# Minibinder design against an EAL domain-containing protein from Gammaproteobacteria

Target sequence: MSYLKKLPIHKLKIDQSFVAGLPEDRDDISISRAVIALGKSLGLSIVAEGVETESQAEFLAKESCDELQGYLFLKPVPAETFVQLLQESAQD

Starting binder: SNFRIVNPEENSISVEEFIEALREMIKDLEKEGFHDLAEQIERFIEELEEEAEEGEFEEVEELEIKDEDGNLVIVFRDEDGDEVLIMELRRNQ

Co-folded model of the target and the binder:
């Protein structure tokens, strides 16, 4: 029998305070990639909050963040859906 | 790449799996020149190993990544949203 403790962690959340620096801040870009890689290696669902701009959404989707929340969405939605709706809104 | 997100509700991660993932994060950060952050994560791993002996990890369901006053903060939260463990990584040290 192992003394290994279990962590019932199923979600990694990227807070709006961190999202606000994306994608302009070079350090935030590099750190976010490492954080997302951490979540992926653990099989966690990765959600970013406070996503307000097309550039933020496109960056996070490109880096394989699973879901985005903010803008018009009170609940997390798939990142590809978030980006598509932002792009459609911008074409008026 | 062929990434899949596995539903961890069926398969809890072990503390050792989490520590191994943190060591990979250390490698990524060192490659990008964030040596002070990597060193602080190493110290956090030591704390995790001590906490695991004491059995303090029940109820942790979420990791949250925040920026607080220019510092990278990783918060471990329970199902009620309460903070149960905090890793604060100072960028300017």
């Amino acid at each position: 029998m192992s003394y290994l403790k279990k962590l019932p962690i199923h979600k990694l959340k990227i807070d709006q305070s961190f999202v606000a620096g994306l994608p302009e801040d070079r350090d935030d870009i590099s750190i976010s990639r490492a954080v997302i890689a951490l979540g992926k290696s653990l099989g966690l669902s990765i959600v970013a909050e406070g996503v307000e701009t097309e550039s933020q959404a496109e960056f996070l989707a490109k880096e394989s963040c699973d879901e985005l929340q903010g803008y018009l969405f009170l609940k997390p939605v798939p990142a590809e859906t978030f980006v598509q709706l932002l792009q459609e809104s911008a074409q008026d | 790449s062929n990434f899949r997100i596995v539903n961890p509700e069926e398969n809890s991660i072990s503390v050792e799996e989490f520590i191994e993932a943190l060591r990979e994060m250390i490698k990524d950060l060192e490659k990008e020149g964030f040596h002070d952050l990597a060193e602080q994560i190493e110290r956090f791993i030591e704390e995790l190993e001590e906490e695991a002996e004491e059995g303090e990890f029940e109820e942790v369901e979420e990791l949250e990544i925040k920026d607080e006053d220019g510092n990278l903060v990783i918060v471990f939260r329970d199902e009620d949203g309460d903070e149960v463990l905090i890793m604060e990584l100072r960028r300017n040290q």

All structures and outcomes below come from a structural model, so they are plausible predictions that no measurement has confirmed.

1. The first mutant combines V60I, L63I, E64Y and I65Q, and ranks far worse than the starting design. In the start, binder V60 touches target I9, E64 forms a salt bridge with target K13, and L63 and I65 pair their backbones with the target strand while their side chains rest on target L12. The mutant has no reliable pose. Putting polar glutamine against target L12 and V35 may be costly, but no change is tested alone here.

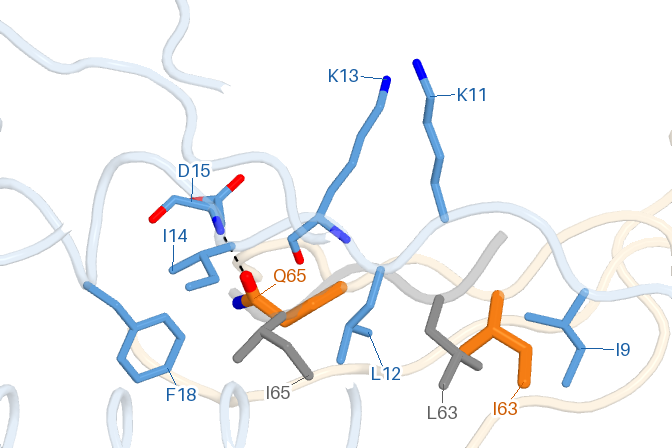
I65Q and L63I beside target K11, L12, K13 and D15, with old side chains gray, new ones orange and target residues blue. Dashes in these pictures mark polar contacts in a single prediction; the text goes by what most predictions agree on, which may be fewer bonds.

2. With I13V and H35Y, predicted binding is essentially unchanged, and the start remains the running best. In a binder loop, V13 keeps the backbone hydrogen bond to target L7 and the contact with target L42, but the shorter side chain no longer packs against target L7 or I9. Binder position 35 makes no lasting target contact with either residue.

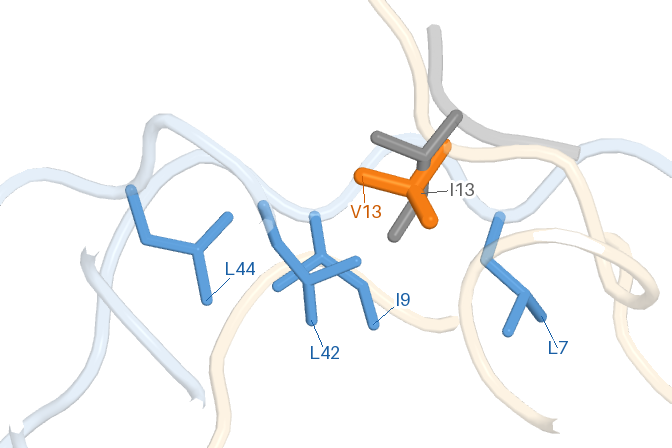
I13V with target L7, I9 and L42.

3. L63Q alone is predicted to weaken binding greatly. Binder L63 lies in the first strand, hydrogen bonding through its backbone to target K11 and K13 and resting its side chain on target L12. With glutamine, the model finds no dependable pose. The likely reason is that a polar amide is poorly suited to this hydrophobic spot.

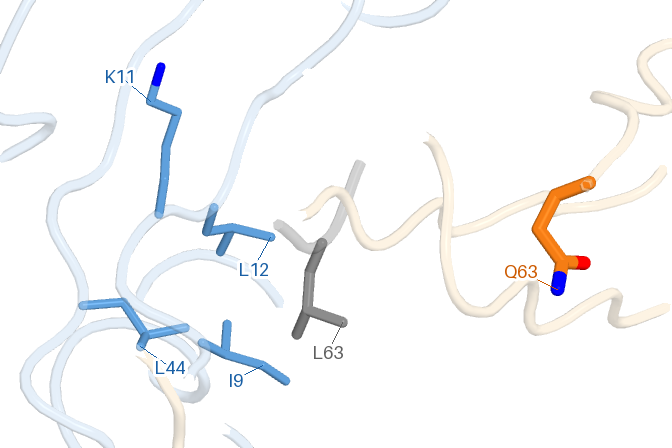
L63Q laid onto the earlier design's pose, near target I9, K11, L12 and L44.

4. I65V ranks better and becomes the running best. In the binder's first strand, valine retains the backbone bonds to target K13 and D15 and the packing against target L12 and V35, and adds a contact with target F18. Both residues are β-branched and suit a strand, so the smaller one may simply fit more comfortably.

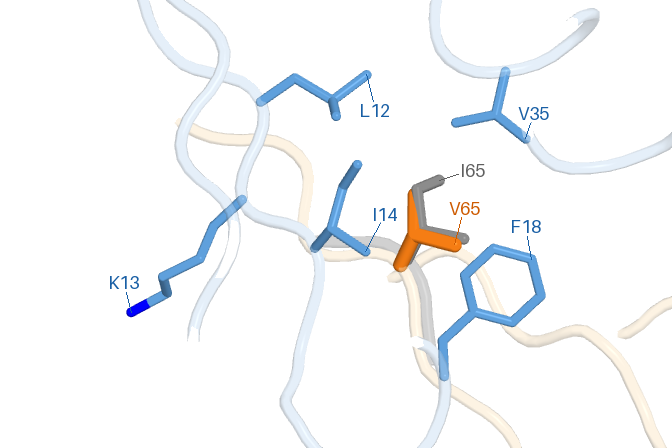
I65V among target L12, K13, F18 and V35.

5. Adding L63I and K66R lowers predicted affinity, and neither is kept. Binder I63 makes the same strand bonds as leucine and still touches target I9 and L12, while R66 lies against target D15 as lysine does. The contacts do not explain the drop.

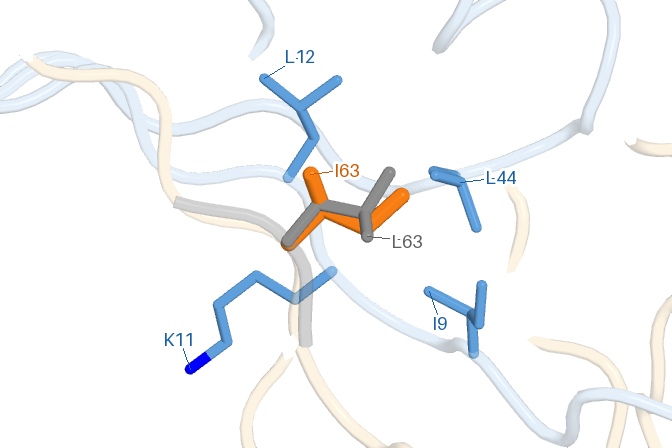
L63I with target I9, K11, L12 and L44.

6. E32S with E59F is predicted to diminish binding. In the binder's first helix, E32 rests against target S30, which the shorter serine hardly reaches. Binder F59, in a loop, turns a glancing contact with target P8 into real packing, yet the pair is a net loss and is dropped.

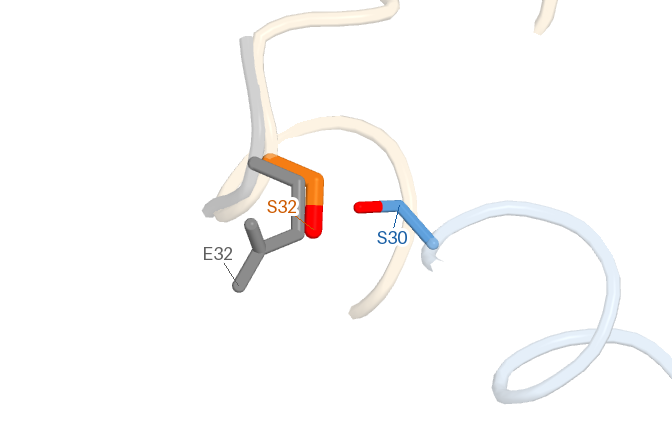
E32S next to target S30.

7. Predicted binding is reduced by L22E. Binder L22, in the first helix, packs against L38 of the target helix, whereas glutamate only grazes it. Losing that hydrophobic contact and placing a charge beside a nonpolar surface probably both count against the mutant, so leucine stays.

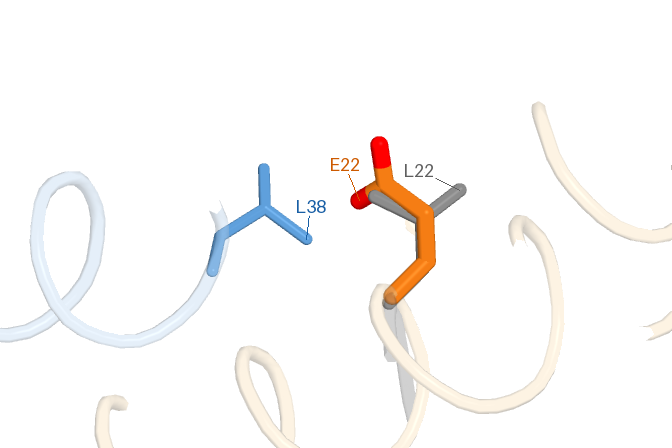
L22E next to target L38.

8. The mutant carrying L48I and L63I ranks worse and is set aside. Position 48, in the binder's second helix, has no steady target contact before or after, and I63 preserves leucine's contacts. Nearby, binder F57 leaves target K5 and binder V60 loses its backbone bond to target I9. A small shift of this loop could be involved, though it cannot be traced to either change.

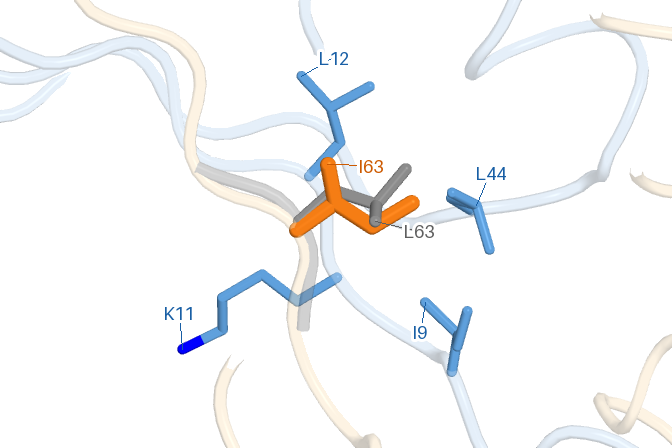
L63I near target I9, K11, L12 and L44.

9. Together, E56R, V60A, E61Q and D67S are predicted to strengthen binding, and all four enter the running best. At the end of the binder's first strand, S67 keeps the hydrogen bond to target S17 while removing a negative charge close to target D28. At the other end, Q61 gains a further hydrogen bond to target H10. Binder A60 still touches target I9 but loses its backbone bond there, and R56 has no stable target contact. Less repulsion and better hydrogen bonding are plausible causes, but the credit belongs to the set.

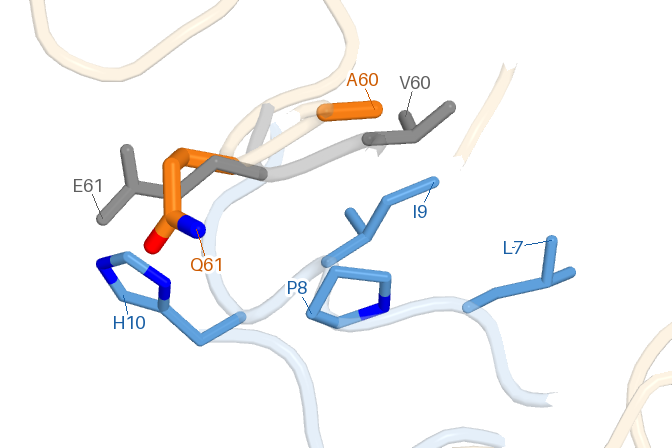
E61Q and V60A beside target P8, I9 and H10.

10. Predicted affinity is higher with M25F and E59S, which are both carried forward. In the binder's first helix, F25 covers the same target residues as methionine: A34, V35 and L38. A larger, more rigid ring may fill this hydrophobic patch better. Binder position 59 stays clear of the target, although an indirect effect of serine cannot be excluded.

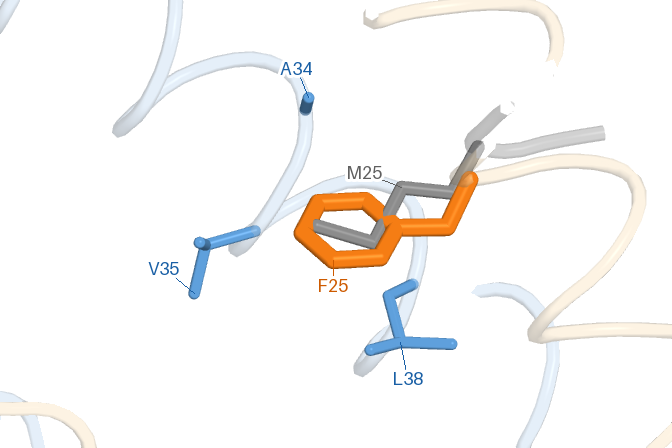
M25F against target A34, V35 and L38.

11. S14T with E64V is predicted to boost binding, giving a new running best. In the binder's first strand, E64 touches target K13 but also brings its charge close to target D15 and E49. Valine keeps the K13 contact without that repulsion, and is a good strand former. In the loop before the binder's first helix, T14 packs against target L4, where serine only brushes target K5 and K6. Either change or both could account for the gain.

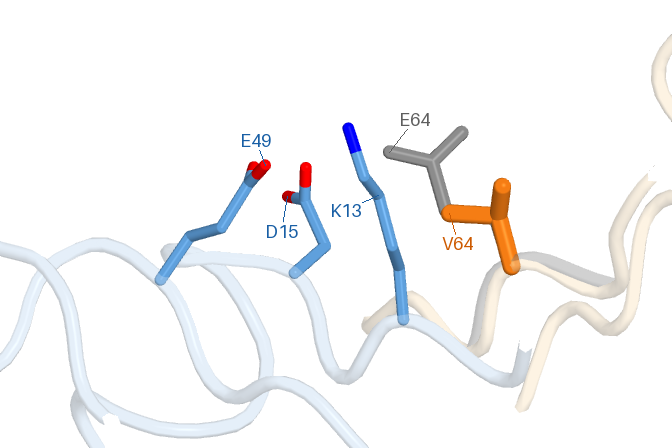
E64V with target K13, D15 and E49.

12. E58D ranks about level with the running best and is not adopted. This binder loop residue skims target P8 as glutamate, and target K5 and P8 as aspartate. Shortening a side chain so loosely engaged, while keeping its charge, seems to matter little.

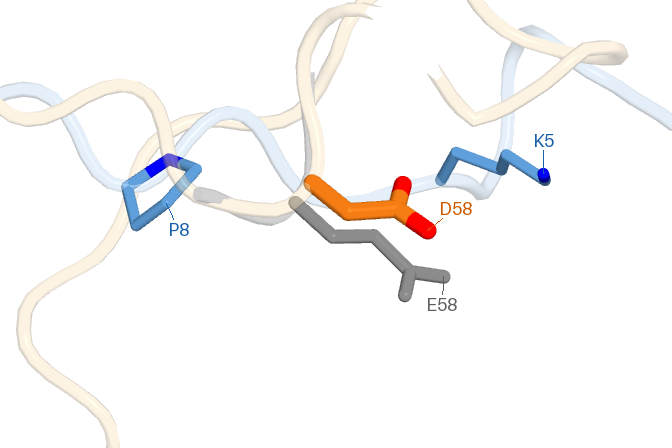
E58D near target K5 and P8.

13. E16L and L63I leave predicted binding about where it is, so the running best stands. In the binder's first helix, L16 gains packing and a backbone bond with target Y3, which glutamate scarcely touches. Binder I63 keeps the strand pairing but packs on target I9 instead of L12. Elsewhere, binder L37 loses contact with target I31, so gains and losses may cancel.

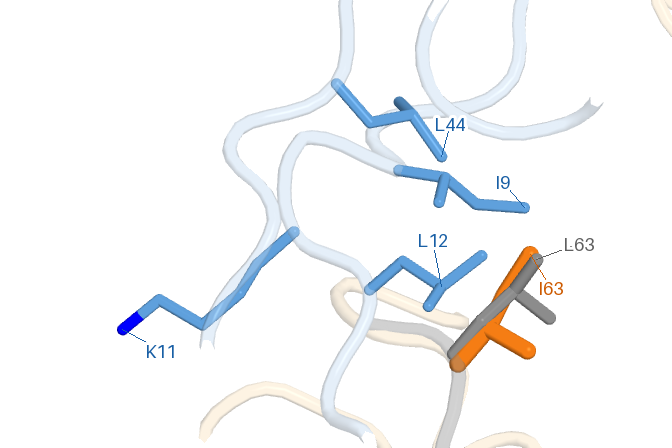
L63I beside target I9, K11, L12 and L44.

14. The combination of T14I, F18M, E53W and R91K is predicted to weaken binding and is discarded. Binder I14 loses threonine's contact with target L4, and M18 touches target L7 and L42 as phenylalanine does, though with a more flexible side chain. Binder W53 gains packing on target K5 and L7, and K91 adds a salt bridge to target D25 alongside the one to D28. These additions do not yield a better design, and the responsible change is unclear.

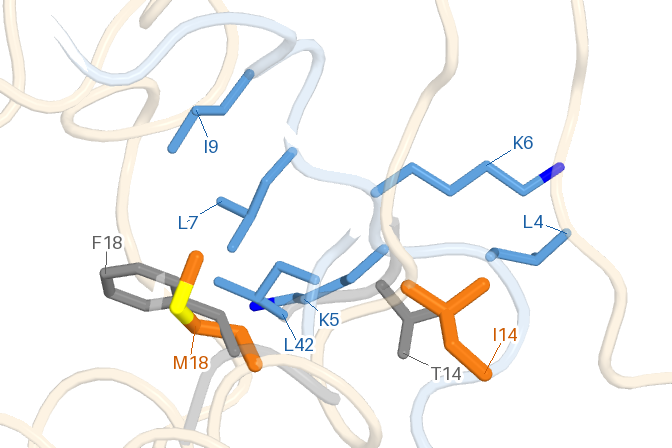
F18M and T14I with target L4, K5, K6, L7 and L42.

15. Pairing E58D with L63I makes no real difference to predicted affinity, and neither is retained. Binder D58 now forms a salt bridge with target K5, and I63 again trades target L12 for I9. Since E58D alone is also neutral, isoleucine appears tolerated in this background, so the losses in mutants 5 and 8 may reflect its partner changes or the earlier background.

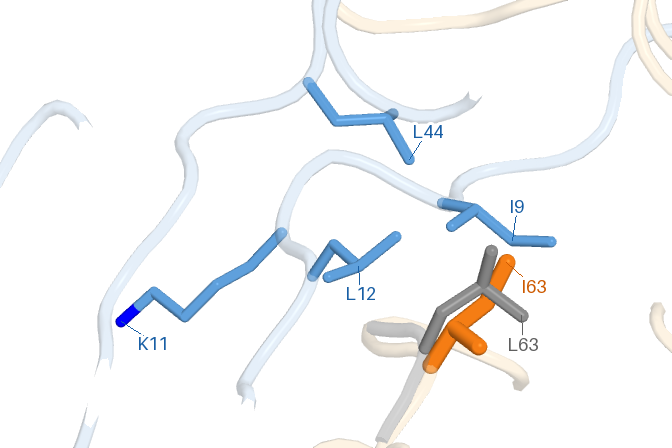
L63I among target I9, K11, L12 and L44.

16. With E17F and L63W, predicted affinity is far lower. In the binder's first helix, F17 packs on target L42, which glutamate hardly contacts. Binder W63 keeps the strand bonds and extends beyond target L12 to L38 and L44, but binder V65 loses target V35 and binder L72 loses target F18. The bulky tryptophan may push neighboring surfaces apart, though F17 could share the blame.

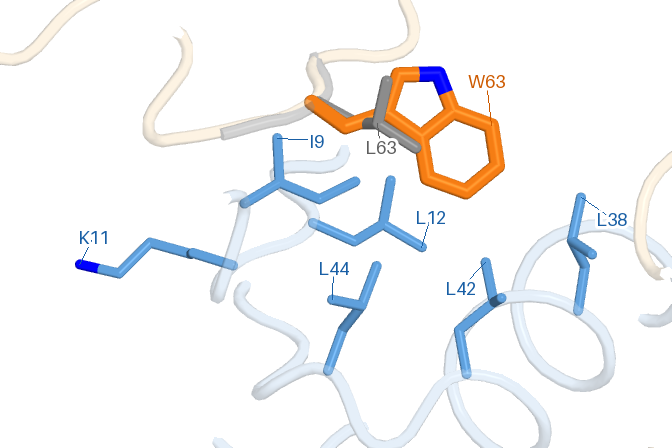
L63W with target L12, L38, L42 and L44.

The best design overall is mutant 11, which ranks far better than the start and has a confidently predicted interface. It carries S14T, M25F, E56R, E59S, V60A, E61Q, E64V, I65V and D67S.

Final binder: SNFRIVNPEENSITVEEFIEALREFIKDLEKEGFHDLAEQIERFIEELEEEAEEGRFESAQELVVKSEDGNLVIVFRDEDGDEVLIMELRRNQ

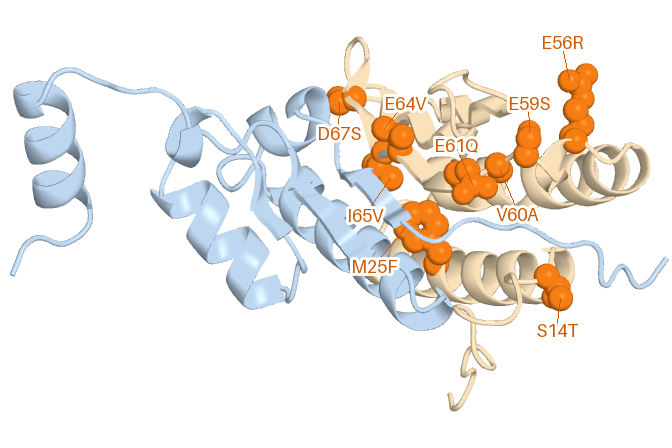
The final complex, with the target pale blue, the binder pale orange and side chains that differ from the start as orange spheres.

The predictions favor a binder that pairs a strand, here residues 61 to 67, with target H10 to S17. Binder position 63 does best with a medium-sized aliphatic residue, leucine or in some backgrounds isoleucine, and position 65 with valine. Neutral residues at binder 61, 64 and 67 (glutamine, valine and serine) appear in improved mutants, although always with other changes. At 64 and 67 they remove acids from the vicinity of target D15, E49 and D28.

The model also favors hydrophobic cover for the target helix: binder F25 on target A34, V35 and L38, binder L22 on L38, and binder F18 on L42 and the loop residue L7. Binder I13 and V15 hold the target's N-terminal loop through backbone bonds. Binder F34 and L37 on target I31, and the salt bridge from binder R91 to target D28, complete the interface, though none is tested alone.

The clearest things to avoid are glutamine at binder 63 and glutamate at binder 22, both polar groups in hydrophobic sites. Glutamine at 65 and tryptophan at 63 are also suspect, on evidence from combined changes. Extra contacts around the rim, such as those to target Y3, K5 and P8, do not reliably raise predicted affinity.